Interviewer: How does an antibody grip alanine-rich helices, which offer little more than methyl groups, while satisfying the charged residues around them? That is the problem at this site on the enamine deaminase RidA from an unclassified Polaromonas.

The target sequence: MQDLRWPSAAGGRSRVVARDAQVFAVANASDAGLDFAGQLAQTLAMLDAHLAHVGASRASLLSVQIFLTDFQHKPVLDAAWREWIGDDSATWPQRAVIGAQLDGGLLVEMVVTAFR

The starting Fv: VH: EVQLQESGPSLVKPSQTLSLTCSVTGDSITSSYWSWIRKFPGNKLEYMGYIYLSFLTAYHPSLKSRISITRDTSKNQYYLQLNSVTTEDTATYYCASNFFQVWGAGTTVTVSS VL: DIVLTQSPATLSVTPGDSVSLSCRASQSIDYDLHWYQQKSHESPRLLIKYADARESGIPSRFSGSGSGTDFTLSINSVETEDFGMYFCQQALFSSGTFGGGTKLEIK

The predicted pose of the binder on its target:
Amino acid sequence: MQDLRWPSAAGGRSRVVARDAQVFAVANASDAGLDFAGQLAQTLAMLDAHLAHVGASRASLLSVQIFLTDFQHKPVLDAAWREWIGDDSATWPQRAVIGAQLDGGLLVEMVVTAFR
Amino acid sequence: EVQLQESGPSLVKPSQTLSLTCSVTGDSITSSYWSWIRKFPGNKLEYMGYIYLSFLTAYHPSLKSRISITRDTSKNQYYLQLNSVTTEDTATYYCASNFFQVWGAGTTVTVSS
Amino acid sequence: DIVLTQSPATLSVTPGDSVSLSCRASQSIDYDLHWYQQKSHESPRLLIKYADARESGIPSRFSGSGSGTDFTLSINSVETEDFGMYFCQQALFSSGTFGGGTKLEIK
């Protein structure tokens, strides 16, 4: 498999990296002014785009860390996640949701590994 | 191959609700963001909003009070409703997939008495 | 909210000329900018995705560059089929915001 990177324009980091079968990606909202539902939608769609860039998909996910600024958002997160990841339990990643401060107005960020 | 087709009225009277349907073939509507975009006379494009999953929506701020985007997975369709239209809503309306980079052919809607 | 500002609004050229179209974002959007062409009575056609990746089937005379806030679409040796509207758009998985467009017309 080809090693792939999608570097960030900000420099010093990549949006997604693949080496051999291993994939590492990050996703968040590109518009931090949106409410939680909007930021979550952008985060999930960005994650799809980063995975696709290196030939991976939602089914490739192994481990997902989700950082939230406020746990009152967790019910919306959980509902969206269940729909997004789908019903095939053979493809479900490990998942943790962790409280954290995030940069600027970001409400959610996802850090994932996948095996393509 | 994913294909999108708009359908709905070509003429709507002011103050009424504009309702359009986008029919999707070649994939499930659960797989992408599903958007409505319109092109005004004068060649300006406006991103009206999207639906993602069954319930995550985002709308252009100027439309937020009168727009609704919904979907029906059993029909593989998604919908635009725009309430209280005026002549300024006359435009060509497109449905589009954000993930597949695919657009419908567009449907021209005239708002006139 | 992200605002995309395209310039010039209109560009009148003779076939064979080379041109550059500008799109500026109100804040950094990384490489997440697409370029579309729209001819009269047609749907927009994707030319360039993620600032510089030419879409399959797009002639090599089209190229994109830039990152952050400043982006350029270049057309080397304009052909008669290239006349029409050109739009930049923040990637559809994001906000989907469009620029105001540049009209490329025959001189």
């Amino acid at each position: 498999m080809q090693d792939l990177r999608w570097p960030s324009a900000a420099g010093g980091r990549s949006r997604v990296v693949a080496r051999d079968a291993q994939v590492f990606a990050v996703a968040n909202a590109s518009d931090a002014g949106l409410d939680f539902a909007g930021q979550l939608a952008q985060t999930l769609a960005m994650l799809d785009a980063h995975l696709a860039h290196v030939g991976a998909s939602r089914a490739s996910l192994l481990s997902v860390q989700i950082f939230l600024t406020d746990f009152q958002h967790k019910p919306v997160l959980d509902a969206a996640w269940r729909e997004w990841i789908g019903d095939d339990s053979a493809t479900w990643p490990q998942r943790a949701v962790i409280g954290a401060q995030l940069d600027g107005g970001l409400l959610v960020e996802m850090v994932v590994t996948a095996f393509r | 191959e994913v294909q999108l087709q708009e359908s709905g009225p070509s003429l709507v009277k002011p103050s009424q609700t504009l309702s359009l349907t986008c029919s999707v073939t070649g994939d499930s509507i659960t797989s992408s963001y599903w958007s409505w975009i319109r092109k005004f006379p004068g060649n300006k494009l406006e991103y009206m909003g999207y639906i993602y999953l069954s319930f995550l929506t985002a709308y252009h701020p100027s439309l937020k009070s009168r727009i609704s985007i919904t979907r029906d997975t059993s029909k593989n369709q998604y919908y635009l409703q725009l309430n209280s239209v005026t002549t300024e809503d006359t435009a060509t309306y497109y449905c589009a997939s954000n993930f597949f980079q695919v657009w419908g052919a567009g449907t021209t809607v005239t708002v006139s008495s | 909210d992200i605002v995309l500002t395209q310039s010039p609004a209109t560009l009148s050229v003779t076939p064979g000329d080379s041109v550059s179209l500008s799109c500026r974002a109100s804040q950094s959007i990384d490489y997440d900018l697409h370029w579309y062409q729209q001819k009269s009575h047609e749907s927009p056609r994707l030319l360039i995705k993620y600032a510089d990746a030419r879409e399959s089937g797009i002639p090599s005379r089209f190229s994109g560059s830039g990152s952050g806030t400043d982006f350029t679409l270049s057309i080397n040796s304009v052909e008669t089929e290239d006349f029409g509207m050109y739009f930049c758009q923040q990637a559809l998985f994001s906000s989907g915001t469009f620029g105001g467009g540049t009209k490329l017309e025959i001189k």

Designer: Structures and binding outcomes here are all predictions, with no experiment behind them. Numbering is sequential along each chain; binder residues carry VH or VL, and unprefixed ones are the target's. Each variant is compared with the template, the best design so far.

Interviewer: What happens with VH Y52Q and VL Y31W/Y50G?

Designer: The variant is less likely to bind, by the model. VH Y52 lies against A41 and L44 and hydrogen-bonds to D48, R58 and W84, whereas glutamine only grazes that area. VL G50 gives up W6. VL W31 extends from A9 to P7 and S8, but apparently cannot offset the lost rings.

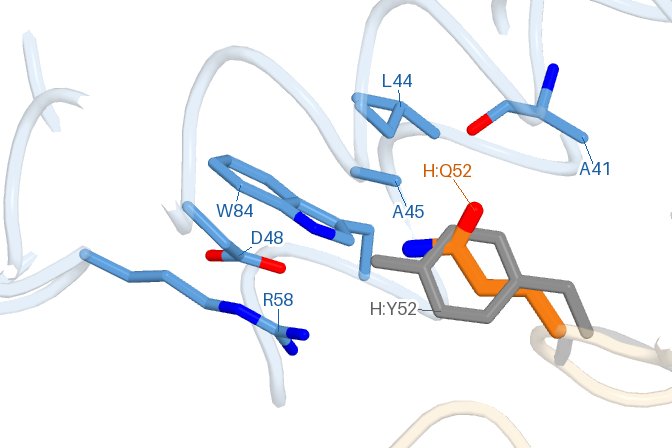
VH Y52Q, old side chain gray and new orange, with target A41, L44, D48, R58 and W84 in blue. Each close-up shows one of several predicted models, with close polar atoms joined by dashes; only those that persist from model to model count as bonds in the text.

Interviewer: And VL D30L/Y50D?

Designer: The model makes binding far less likely. VL D30 hydrogen-bonds to S8 and the A9 backbone and forms a salt bridge with R15; leucine offers only packing. VL D50 hardly reaches W6, and VL Y31 loses A9. Either substitution could be responsible.

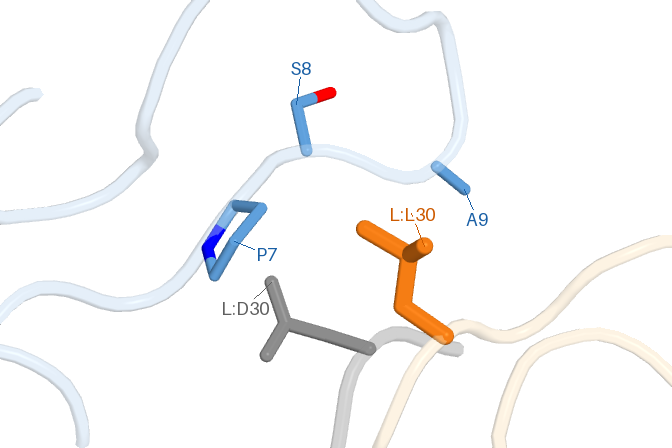
VL D30L near target P7, S8 and A9, with the old binder laid onto the new pose.

Interviewer: What about VH L53I with VL D30E/D32W?

Designer: Less likely to bind, according to the model. VH I53 keeps the leucine's contacts. VL E30 still pairs with R15 but loses the hydrogen bonds, while VL W32 trades its R15 salt bridge for M46 and A49. The added packing seems a poor substitute for those polar links.

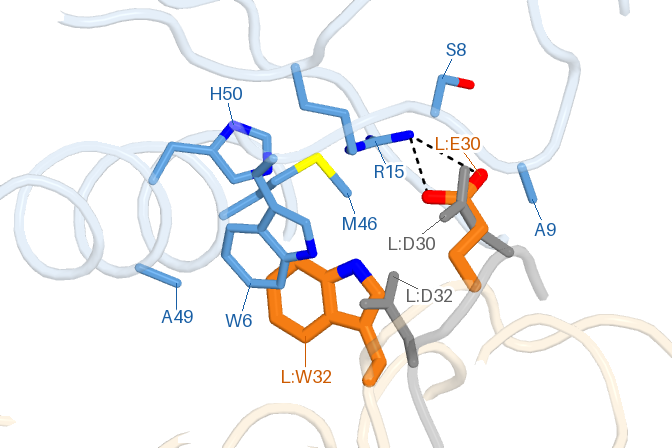
VL D30E/D32W with target S8, A9, R15, M46 and A49.

Interviewer: How does VH S54K with VL Y50L/F93V fare?

Designer: The predicted chance of binding is about the same, so the template stays. VH K54 keeps the backbone hydrogen bond to E83 but loses the side-chain one, and VL L50 still covers W6. VL V93 leaves A45, M46 and A49 for Q42. New contacts from VL L92 and VL S95 may compensate.

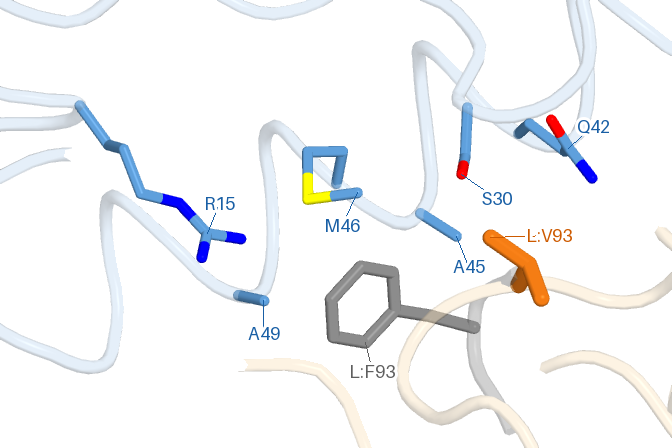
VL F93V with target Q42, A45, M46 and A49.

Interviewer: Take VH Y33R/F55I with VL D32E.

Designer: Binding becomes far less likely in the model. VH Y33 rests on A41 and A45 and hydrogen-bonds to the helix backbone, while arginine merely brushes A45. VH I55 shifts from A79 to V76, keeping A80, and VL E32 retains R15. I suspect the arginine, whose charge is ill suited to an alanine surface.

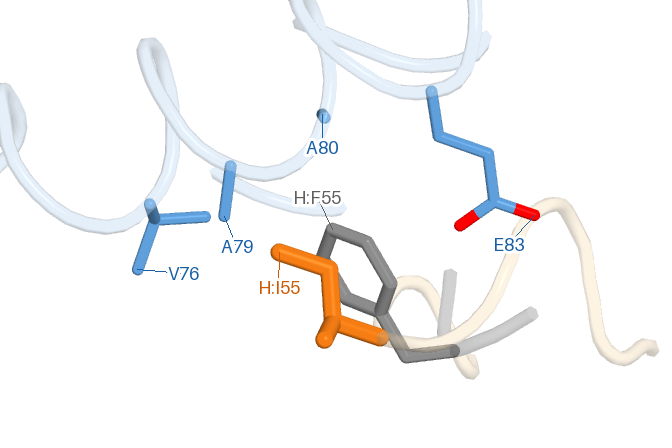
VH F55I with target V76, A79, A80 and E83.

Interviewer: What does VL D30E/D32E do?

Designer: It leaves the design less likely to bind, by the model. The glutamates still pair with R15, but VL position 30 loses its hydrogen bond to the A9 backbone. Since charge is unchanged, the shorter reach of aspartate probably fits better.

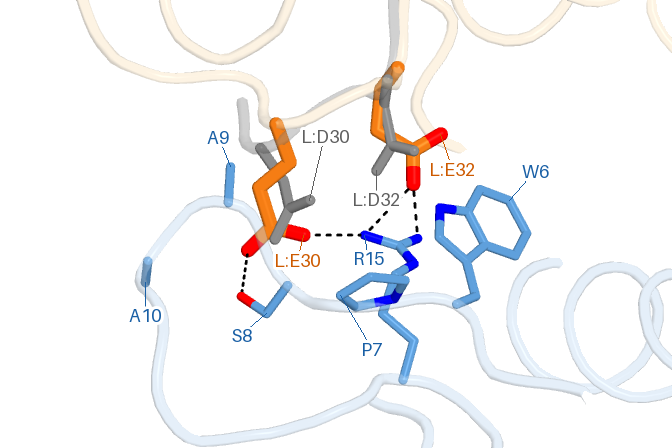
VL D30E/D32E with target S8, A9 and R15.

Interviewer: And VH Y33R/F55W with VL D32V?

Designer: Far less likely to bind, the model says. No reliable pose emerges, so the new contacts are unknown. The substitutions remove the tyrosine on A41 and A45, enlarge the ring on A79 and A80, and take an acid from R15; their effects cannot be separated.

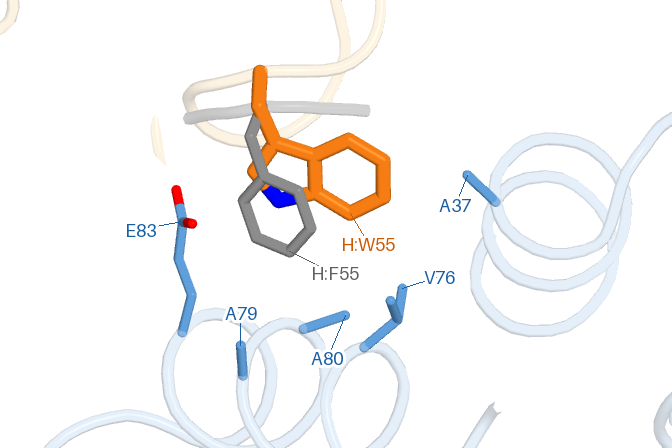
VH F55W with target V76, A79, A80 and E83.

Interviewer: What of VH L53I/F55W with VL D30W?

Designer: Again the model finds binding far less likely, and cannot place the antibody with confidence. Tryptophan cannot reproduce the salt bridge from VL D30 to R15. Both unplaced variants share VH F55W, which may be too bulky, but both also remove an acid beside R15.

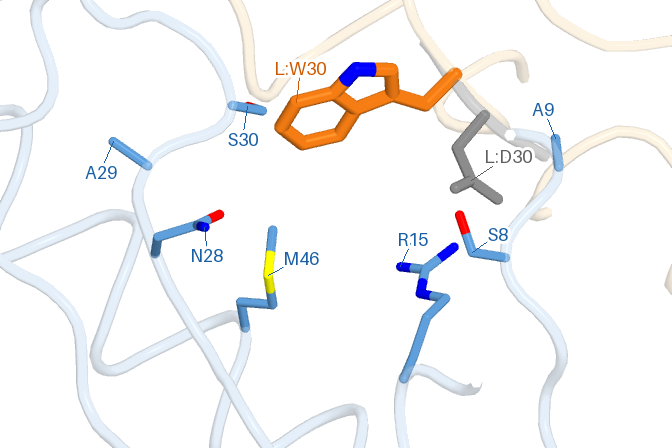
VL D30W laid onto the earlier design's pose, near target S8, A9 and R15.

Interviewer: Consider VH L56N/F99Y with VL F93W.

Designer: This one is predicted to be less likely to bind. VH L56 covers A37, L40 and A41, while the polar asparagine keeps only A41, and neighboring VH packing thins. VH Y99 just skims D48 and A49. VL W93 keeps M46 and gains a backbone hydrogen bond to Q42, but loses A45 and A49. Reduced nonpolar contact is a plausible cause.

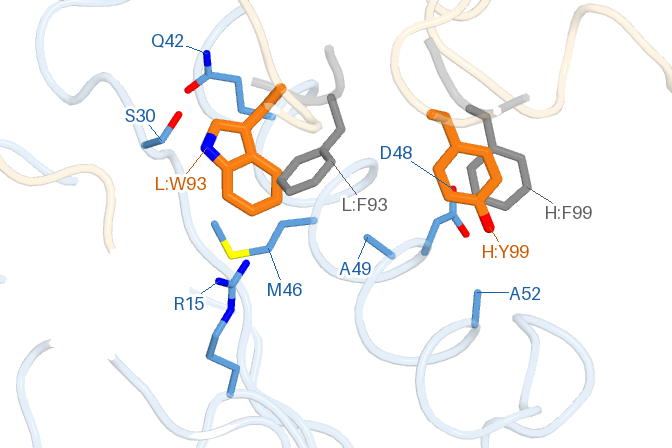
VL F93W and VH F99Y with target Q42, M46, D48 and A49.

Interviewer: What about VH Y52F with VL S94T?

Designer: The variant is more likely to bind, by the model, and becomes the template. VH F52 gives up the hydrogen bonds to D48, R58 and W84, yet stays on A41 and L44 and now packs against W84. Perhaps those bonds do not repay the cost of burying a hydroxyl. VL T94, like the serine, only grazes Q42, though it may contribute.

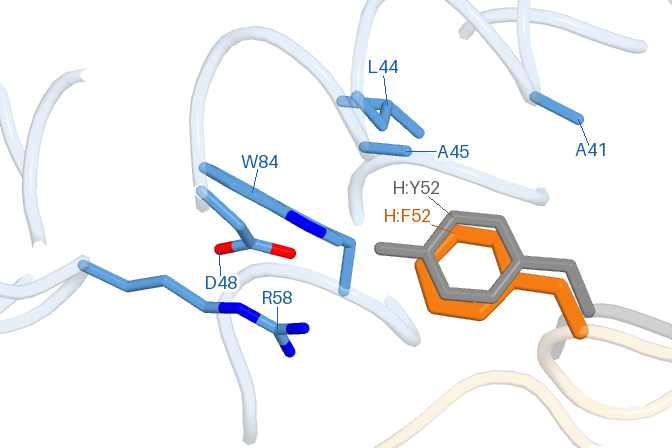
VH Y52F with target A41, L44, D48, R58 and W84.

Interviewer: And VH S31G/F55I with VL F93Y?

Designer: Modelled binding is again more likely, and all three substitutions carry forward. VH G31 makes a backbone hydrogen bond to R58, which serine scarcely reaches. VL F93 only brushes A45 in the template, whereas tyrosine lies across A45, M46 and A49 and hydrogen-bonds to R15. VH I55 holds A79 and A80 but loses E83. The new contacts probably help, though no substitution is isolated.

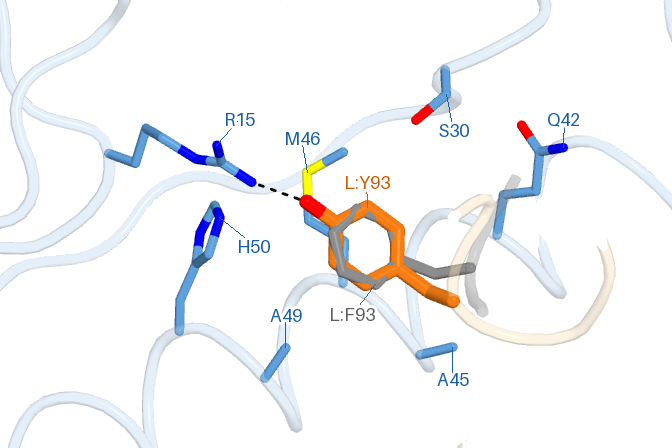
VL F93Y with target R15, A45, M46 and A49.

Interviewer: How does VH T30K with VL D32L compare?

Designer: It is less likely to bind than the new template, in the model. VH position 30 has no stable contact either way. VL L32 loses the R15 salt bridge and hardly meets S30 or M46, again suggesting that R15 favors an acid here.

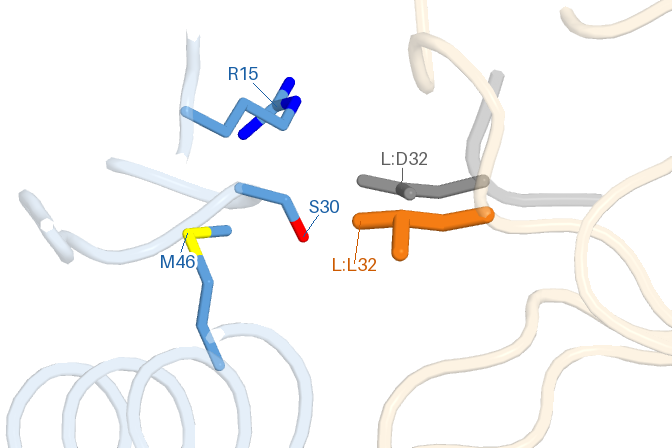
VL D32L with target R15, S30 and M46.

Interviewer: What happens with VL L92H/T94S?

Designer: The prediction moves toward less likely binding. VL H92 exchanges packing against Q42 for contact with S30 and backbone hydrogen bonds to S30 and Q42. VL T94, which in this template sits on A41 and A45, gives way to a serine touching L34. The lost helix packing may outweigh the new bonds.

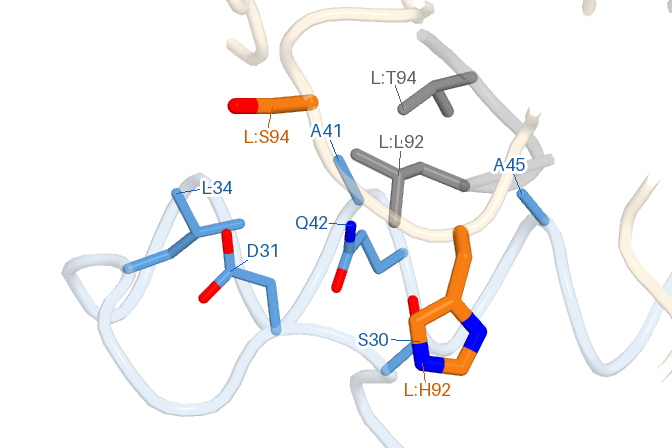
VL L92H/T94S with target S30, L34, A41, Q42 and A45.

Interviewer: And VH T30K with VL Y31F/L92H?

Designer: Also less likely to bind, by the model. VH K30 barely reaches E83, and VL F31 keeps A9 but loses S8. VL H92 again swaps Q42 packing for hydrogen bonds, while VH I55 comes off A79 and A80, hinting at a shift across the interface.

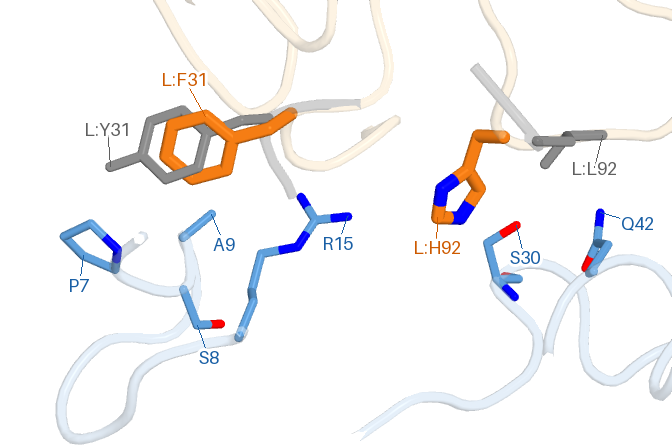
VL Y31F/L92H with target S8, A9, S30 and Q42.

Interviewer: What about VH F100G with VL L92H?

Designer: The model rates it less likely to bind. VH position 100 has no lasting target contact before or after. VL H92 makes the same trade, VH I55 loses A79, and VL D30 loses its hydrogen bond to S8. Histidine is the common suspect in these three variants, although it never appears alone and glycine could loosen the VH loop.

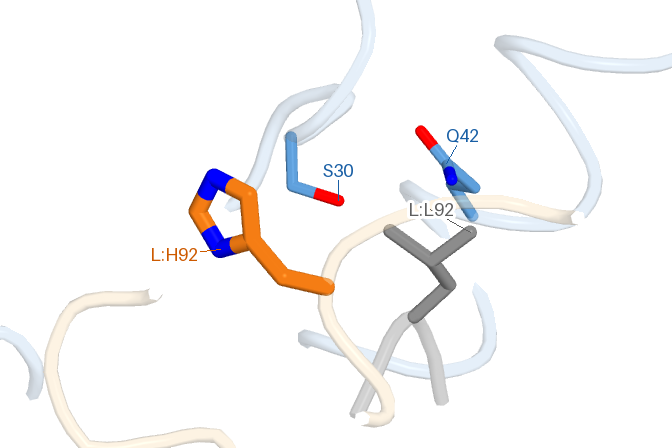
VL L92H with target S30 and Q42.

Interviewer: Which design comes out best overall?

Designer: The one carrying VH S31G/Y52F/F55I and VL F93Y/S94T. By the model it is more likely to bind than the start, and its interface is confidently predicted.

Its sequence: VH: EVQLQESGPSLVKPSQTLSLTCSVTGDSITGSYWSWIRKFPGNKLEYMGYIFLSILTAYHPSLKSRISITRDTSKNQYYLQLNSVTTEDTATYYCASNFFQVWGAGTTVTVSS VL: DIVLTQSPATLSVTPGDSVSLSCRASQSIDYDLHWYQQKSHESPRLLIKYADARESGIPSRFSGSGSGTDFTLSINSVETEDFGMYFCQQALYTSGTFGGGTKLEIK

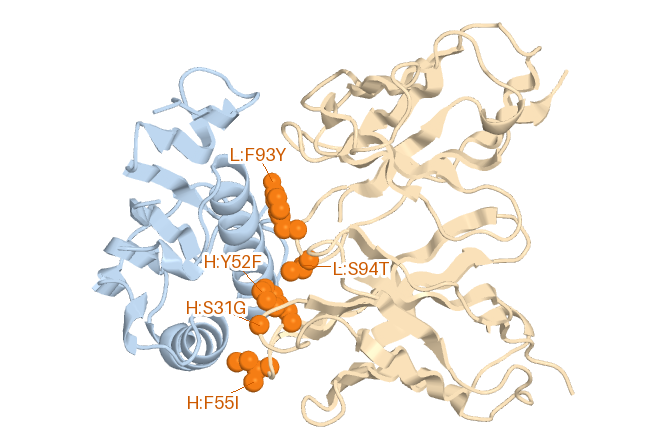
The final complex, target pale blue and binder pale orange, with side chains that differ from the start as orange spheres.

Interviewer: So what does this target want from a binder?

Designer: The predictions favor nonpolar side chains on the helices: phenylalanine at VH 52 against A41, L44 and W84, leucines at VH 53 and 56, and isoleucine at VH 55. Leucine at VL 92 and threonine at VL 94 extend that packing, and tyrosine or leucine at VL 50 covers W6.

Around it they favor closely fitted polar partners: aspartates at VL 30 and 32 for R15, a tyrosine at VL 93 that both packs and reaches R15, and a glycine backbone at VH 31 for R58. VH S54 and VH R71 hold E83.

They disfavor lengthening or removing those aspartates, polar replacements at VH 52 and 56, arginine at VH 33, tryptophan at VH 55 and histidine at VL 92. Because every variant combines substitutions, each of these preferences remains an inference.